Biochemist: The target is bacterioferritin: MKDVQKTIQFLQKAATRLSAVALNHKIASKIFESQGFSKLAEKYAEHSASEMGFVEQFYERILDLDGEIQQEAVPAEQVPHDVEAYFQYDLQVSLDGVPQIEAAINSGIFDITTLELMKAYYQDEEEDLNWTKAQLDLIKLIGKQNYLVNQL

The starting binder is a nanobody, numbered sequentially along its chain: EVQLLESGGGLVQPGGSLRLSCAASGFDLEDDNMYWVRQAPGKGPEWVSTIFAIDGGTYYADSVKGRFTISRDNSKNTLYLQMNSLRAEDTAVYYCAKADLFTPRGHFEYRGQGTLVTVSS

Predicted complex (target, then binder):
Amino acid sequence: MKDVQKTIQFLQKAATRLSAVALNHKIASKIFESQGFSKLAEKYAEHSASEMGFVEQFYERILDLDGEIQQEAVPAEQVPHDVEAYFQYDLQVSLDGVPQIEAAINSGIFDITTLELMKAYYQDEEEDLNWTKAQLDLIKLIGKQNYLVNQL
Amino acid sequence: EVQLLESGGGLVQPGGSLRLSCAASGFDLEDDNMYWVRQAPGKGPEWVSTIFAIDGGTYYADSVKGRFTISRDNSKNTLYLQMNSLRAEDTAVYYCAKADLFTPRGHFEYRGQGTLVTVSS
Repeated sequence: MKDVQKTIQFLQKAATRLSAVALNHKIASKIFESQGFSKLAEKYAEHSASEMGFVEQFYERILDLDGEIQQEAVPAEQVPHDVEAYFQYDLQVSLDGVPQIEAAINSGIFDITTLELMKAYYQDEEEDLNWTKAQLDLIKLIGKQNYLVNQL
Repeated sequence: EVQLLESGGGLVQPGGSLRLSCAASGFDLEDDNMYWVRQAPGKGPEWVSTIFAIDGGTYYADSVKGRFTISRDNSKNTLYLQMNSLRAEDTAVYYCAKADLFTPRGHFEYRGQGTLVTVSS
């Protein structure tokens, strides 16, 4: 059953979490740049910008549904400075988020416009999950030092 | 005021069963994602199970999958954890927690004192 109030709540909480993750990706980008890993720094700068793009769309959708946007407090998170540790953090973000997006899509609460936005968001999160898994798998296959040399 | 009161813990033999309850007040249990978290002596908190508010979907840590079942009774505003085939490694203090959508693990809100489950022969 469509439910506009649950839709607004979901969009708000997704935007809050995603903006916090986008900030963490920007921090990680600067950490990796300082460590000399320019390719990873660019990748996470692009992830941060893409995620903020979704946050903007979630805010616009909240307003289109006659909701109010809140700036919500977020838990403080310690951003890992180690590349592999950050990949584990990022993987966990996706593993926690993807099932909640899927459950919301399958629950039938979204109007058509919101549903299409959530499907795009789901696809982007699944792509990020798969990318992160691939990086961790590559570290296992070729070793951390060899992996990091390729990220210069 | 949000309050969560865990009960139903106790001493049980390996292979036995227990049902934990978490009575909620100050909010409607169906509106929040609800979690069971456990803490074994000398260890950090471990996520056990989740029930999502939005669709009632249930999720479990690999260590308990197939043995534990999370459920809720919205009319009683009570969360449950049915624990079957208990093992010594399930010995812990069990807490229920609520969290908003997308709350990261490790930031669960523990609102009760917990209930002790001891699995010993």

Structural biologist: All structures and binding outcomes here are computer predictions, not measurements.

Biochemist: Is D55S, in the binder's CDR2, bad news for binding?

Structural biologist: No, it's predicted to be good news. Aspartate lies against target A103, while serine touches both A103 and A104. A small, neutral side chain probably suits these helical alanines better than a charge does. Binder I54 also moves from them to target K6, binder E30 gains a salt bridge to that lysine, and binder D31 gains a hydrogen bond to target Q9. This mutant becomes the parent.

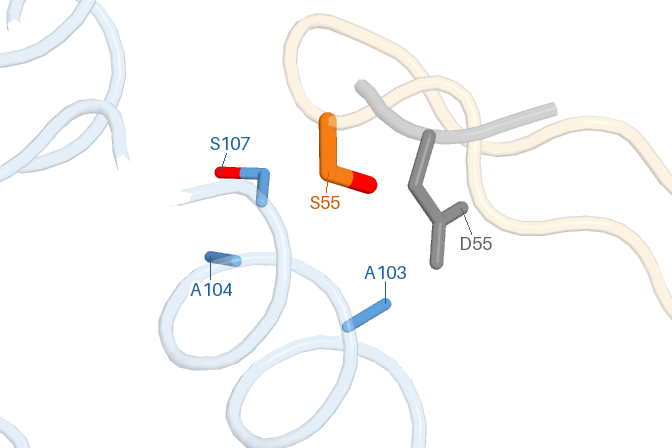
Binder D55S beside target A103, A104 and S107, with the old side chain gray, the new one orange and target residues blue. In every panel, a dashed line is a polar contact in that particular model; only those that persist from model to model count as bonds in the text.

Biochemist: Would D100L with T103L, in CDR3, hurt the binder's grip?

Structural biologist: Yes, predicted binding weakens greatly. Binder D100 trades its salt bridge with target K13 for a leucine contact with target P75. Binder position 103, which only grazed target Q100, now meets R17 and P75. The added nonpolar contact may not repay the lost charge pair, though either substitution could be responsible. The parent stays.

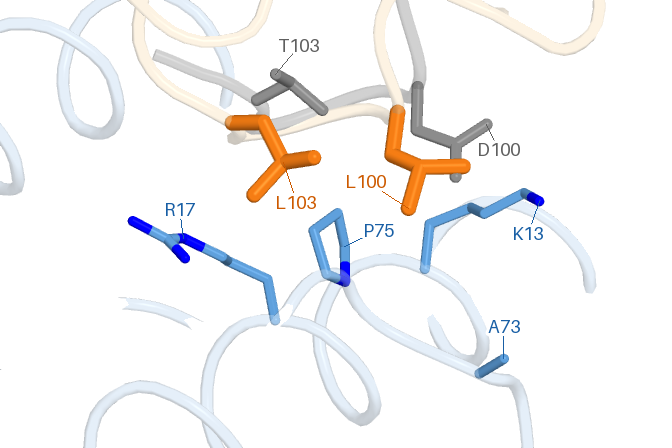
Binder D100L and T103L with target K13, R17, A73 and P75.

Biochemist: With R105A in CDR3, would the binder hold on more firmly?

Structural biologist: No, it's expected to hold about as firmly as before. Alanine keeps the backbone hydrogen bond to target D96 and adds contact with Q92, while binder D31 loses its bond to target Q9. A backbone bond needs no long side chain, which may explain the tolerance. The parent keeps arginine.

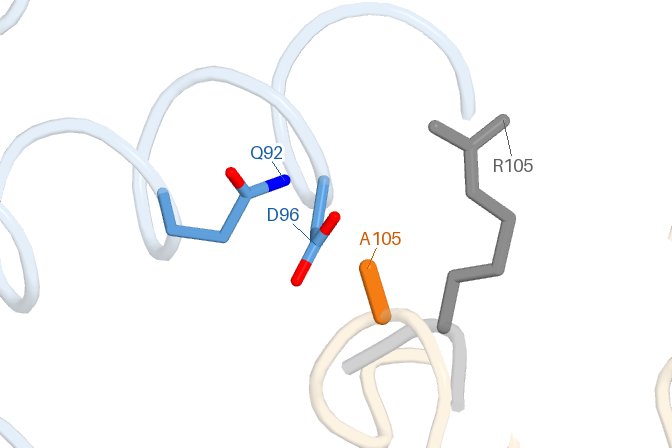
Binder R105A with target Q92 and D96.

Biochemist: Would F52Q in CDR2, with P104A and R105H in CDR3, make binding worse or better?

Structural biologist: Far worse, by prediction. Binder F52 covers target P99, Q100 and A103, whereas glutamine hydrogen-bonds to the backbone of Q100 and A104. P104A gives up contact with target R17, and R105H keeps the backbone bond to target D96 while touching Q92. Binder S55 also leaves the target alanines. Lost nonpolar packing is a plausible cause, but no substitution can be singled out, and none is kept.

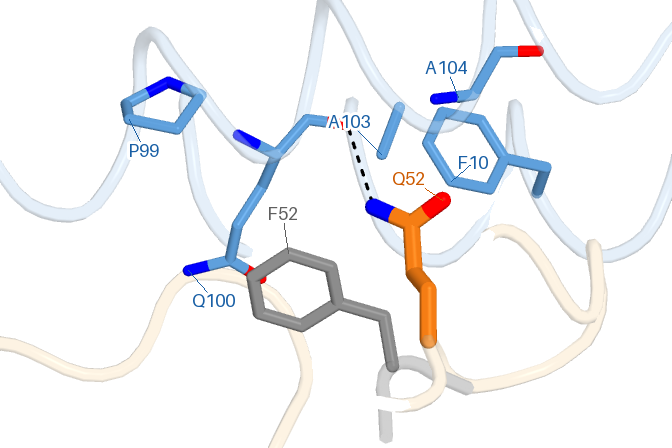
Binder F52Q with target F10, P99, Q100, A103 and A104.

Biochemist: Gain, loss or no change from M34I, G56D and R105P, one in each CDR?

Structural biologist: A large predicted loss. Binder positions 34 and 56 have no steady target contact before or after. Proline at 105 rests against target D96 but loses the backbone hydrogen bond, perhaps because it has no amide hydrogen to donate. Binder I54 slips back to target A103, A104 and I109, and the CDR1 links to target K6 and Q9 disappear. Any of the substitutions could drive that shift. The parent is unchanged.

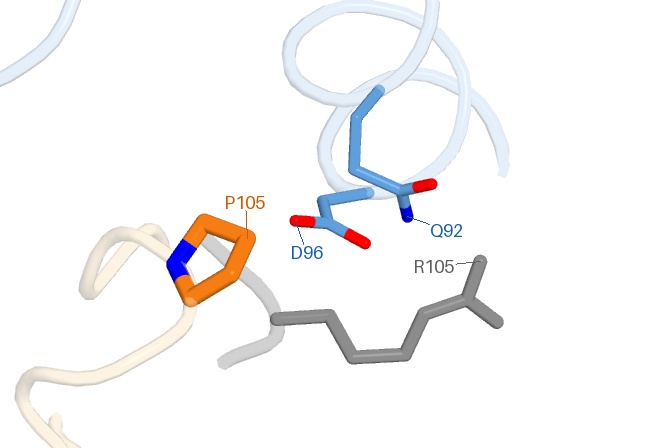
Binder R105P near target Q92 and D96, with the old binder laid onto the new pose.

Biochemist: Does the mutant with Y59M in CDR2 and H107Q in CDR3 bind more tightly than the parent?

Structural biologist: Yes, it's modelled as binding more tightly. Methionine touches target P99, as tyrosine does, and neither residue at binder position 107 makes steady contact. The contacts don't explain the gain, although a flexible chain might fit the proline ring better. Both substitutions enter the parent.

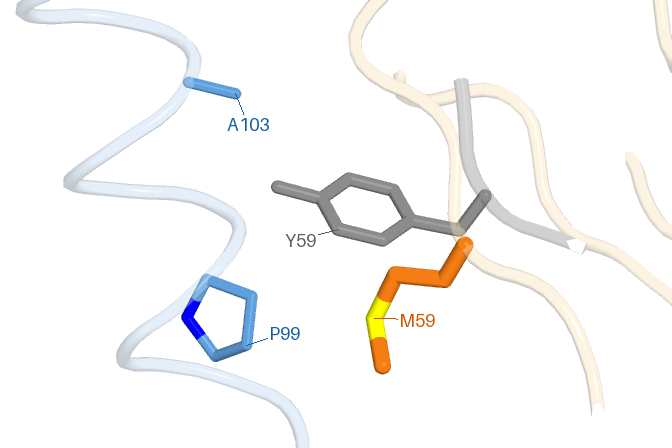
Binder Y59M with target P99 and A103.

Biochemist: Is D28T in CDR1, together with F102L in CDR3, bad news?

Structural biologist: Yes, it's bad news for predicted binding. Binder F102 nestles among target F10, K13, A14, R17, Q100 and I101. Leucine keeps A14, R17 and Q100, including the backbone bond to Q100, but loses the rest. Binder P104 picks up target V93 and D96. The smaller side chain may fill the site less fully, but D28T could matter indirectly despite making no steady contact. The pair is dropped.

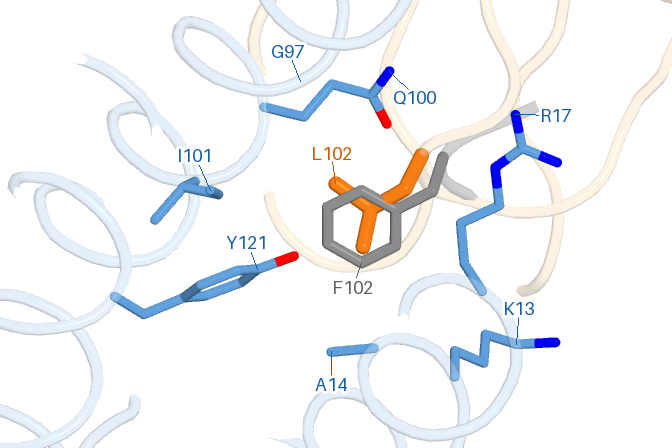
Binder F102L among target residues including K13, A14, R17, Q100 and I101.

Biochemist: Would I54F in CDR2, with L101Y and R105K in CDR3, hurt the grip?

Structural biologist: Yes, it's expected to weaken binding sharply. Binder I54 lies along target K6, Q9 and F10; phenylalanine keeps only K6 and reaches I109. L101Y retains target F10 and K13 but loses Q100, and R105K loses the backbone bond to target D96. New contacts, including a salt bridge from binder D31 to target K6, apparently don't compensate. The rings may be too bulky, though their effects aren't isolated. The parent stands.

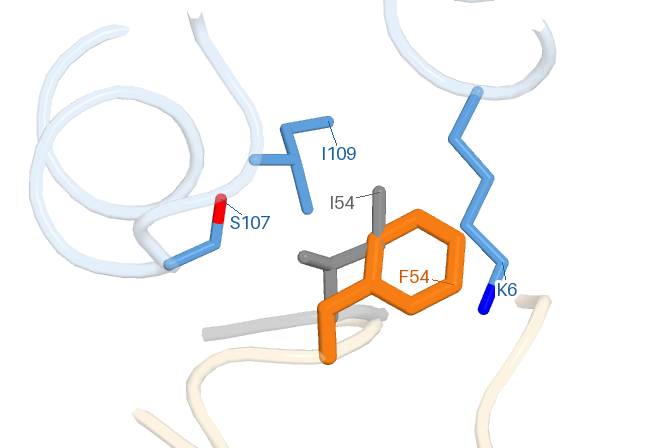
Binder I54F near target K6, S107 and I109, with the old binder laid onto the new pose.

Biochemist: With G57P in CDR2 and P104G in CDR3, would the binder hold on more firmly?

Structural biologist: No, much less firmly in the prediction. G57P makes fuller contact with target A103, while P104G exchanges contact with target R17 for a backbone bond to D96. Binder R105 loses its own bond to that aspartate, and binder F52 and S55 lose target P99 and A103, respectively. Stiffening one loop while loosening another may distort the binding surface. Neither substitution is kept.

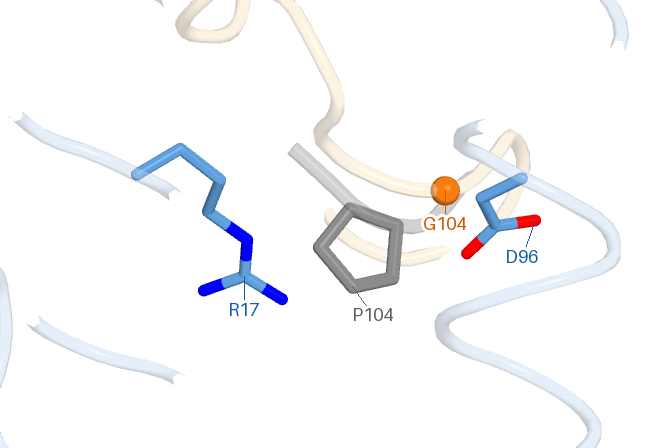
Binder P104G with target R17 and D96.

Biochemist: Hypothetically, would F102L, F108Y and E109D, all in CDR3, make binding worse or better?

Structural biologist: Better, as computed. Leucine again gives up target F10, K13 and I101 and keeps the backbone bond to Q100, but now also touches G97. Binder position 108 still makes no steady contact, and D109 only brushes target P75. Binder P104 gains target V93, while binder D100 loses its salt bridge to target K13. These contacts don't readily explain the gain, and since F102L also occurs in a losing mutant, its companions probably matter. This becomes the parent.

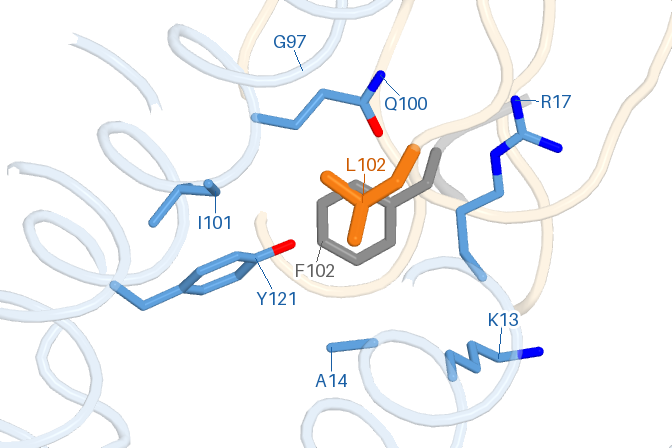
Binder F102L among target residues including A14, R17, G97 and Q100.

Biochemist: Gain, loss or no change from F52M with M59F in CDR2?

Structural biologist: A loss in predicted binding. F52M keeps target Q100 but lets go of P99 and A103. M59F retains target P99 and adds Q100, while binder S55 loses target A103 and A104. Ring and flexible chain seem not to be interchangeable along this helix, so the parent remains.

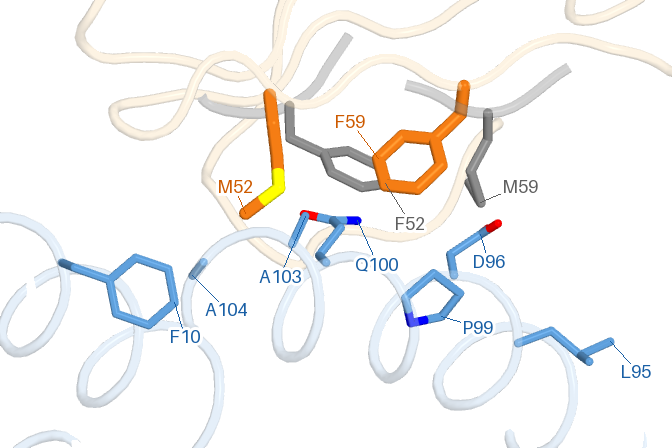
Binder F52M and M59F with target residues including P99, Q100, A103 and A104.

Biochemist: Does the F52Y mutant bind more tightly than the parent?

Structural biologist: No, modelled binding is weaker. Tyrosine meets the same target residues, P99, Q100 and A103, so the contacts offer no explanation. Its hydroxyl may be costly to pull out of water without a new partner. Phenylalanine stays.

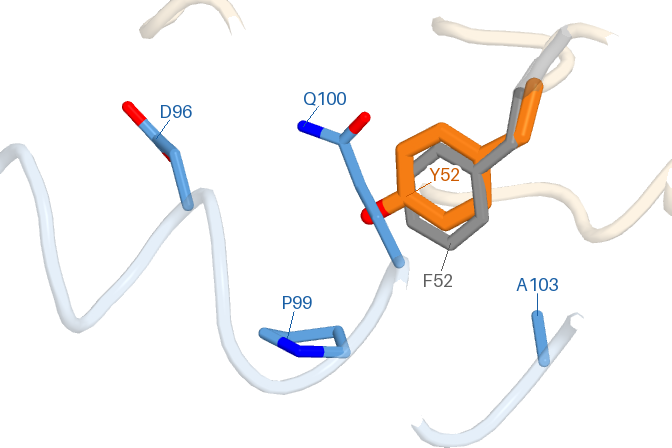
Binder F52Y with target D96, P99, Q100 and A103.

Biochemist: Is M59Y, restoring the starting residue, bad news?

Structural biologist: Yes, very bad news for predicted affinity. Methionine sits against target P99, while tyrosine only skims P99 and A103, although binder T103 gains a backbone bond to target Q100. The rigid ring probably fits less closely. This isolates position 59 and suggests that Y59M contributes to the earlier gain. Methionine stays.

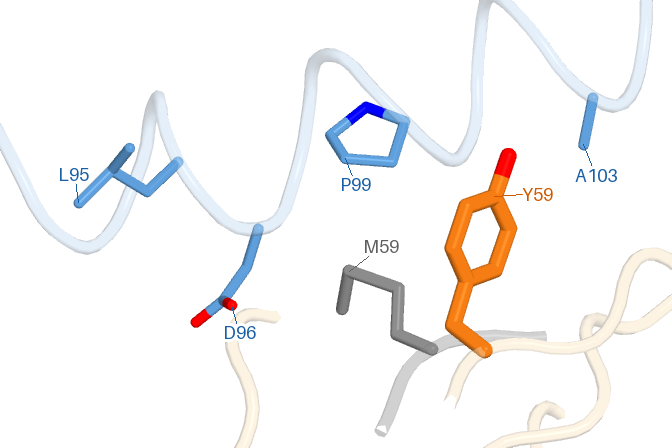
Binder M59Y with target L95, D96, P99 and A103.

Biochemist: Would I54T and S55V in CDR2, with L102Y in CDR3, hurt the grip?

Structural biologist: Yes, computed binding is far weaker. I54T keeps target K6 but loses Q9, F10 and K13. S55V retains the target alanines and adds S107. L102Y keeps only target R17, losing A14, G97 and Q100 along with the backbone bond. Binder L101 also loses target F10. Added hydroxyls may suit these largely nonpolar contacts poorly, but the causes can't be separated. The parent is retained.

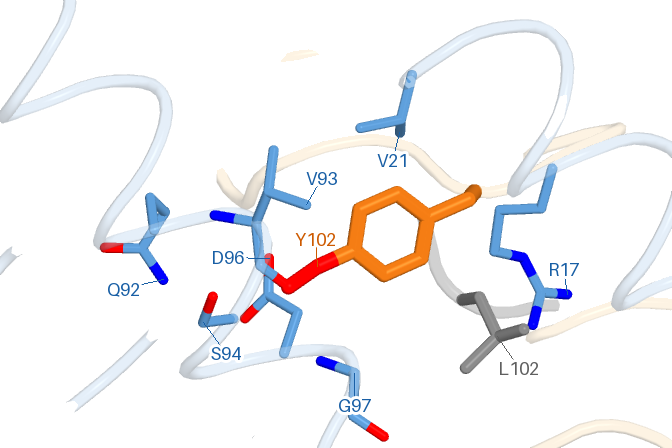
Binder L102Y with target residues including R17, V21, V93 and G97.

Biochemist: With G57Y in CDR2, would the binder hold on more firmly?

Structural biologist: No, it's predicted to hold far less firmly. Tyrosine presses against target A103, which glycine hardly reaches, and binder S55 loses target A104. Binder D100 regains its salt bridge to target K13 without rescuing the mutant. Both this and the G57P mutant fit the idea that the loop needs glycine's small size or flexibility. Glycine stays.

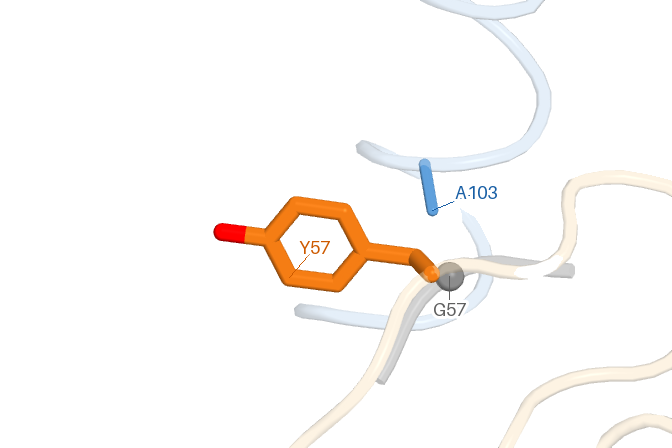
Binder G57Y beside target A103.

Biochemist: Which design is best overall?

Structural biologist: The one carrying D55S, Y59M, F102L, H107Q, F108Y and E109D. It's predicted to bind far better than the start, with a confidently modelled interface. Its sequence is: EVQLLESGGGLVQPGGSLRLSCAASGFDLEDDNMYWVRQAPGKGPEWVSTIFAISGGTMYADSVKGRFTISRDNSKNTLYLQMNSLRAEDTAVYYCAKADLLTPRGQYDYRGQGTLVTVSS

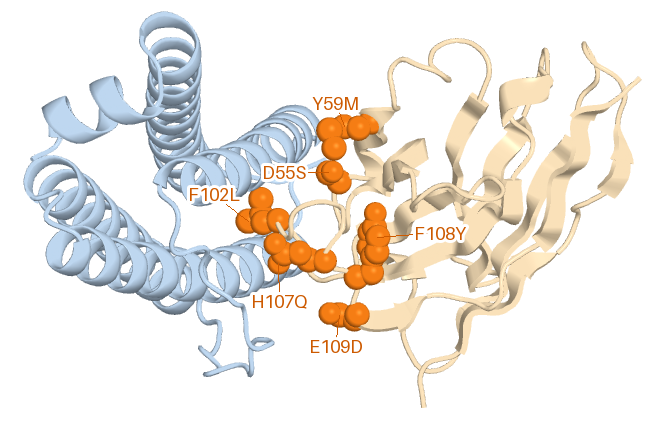
The whole final complex, with the target pale blue, the binder pale orange and side chains that differ from the start as orange spheres.

Biochemist: What does this target want from a binder?

Structural biologist: The predictions favor closely fitting, mostly nonpolar side chains against its helices. In CDR2, that means phenylalanine at 52 and methionine at 59 around target P99, serine at 55 beside target A103 and A104, and glycine at 57. Single substitutions support each of these.

Less certainly, since the evidence comes from combined substitutions, they favor aliphatic residues at binder 54 and 101 against target F10 and K13, leucine or phenylalanine at 102 between target A14, R17 and Q100, and proline at 104. Polar links surround this core, with binder E30, D31 and N33 meeting target K6, Q9 and Q100, respectively. Binder R105 pairs with target D96, though its backbone bond may matter more than its charge.

The predictions disfavor aspartate at binder 55 and tyrosine at 52, 57 or 59. Mutants with tyrosine at 101 or 102, or proline at 57 or 105, also fare poorly, always alongside other substitutions.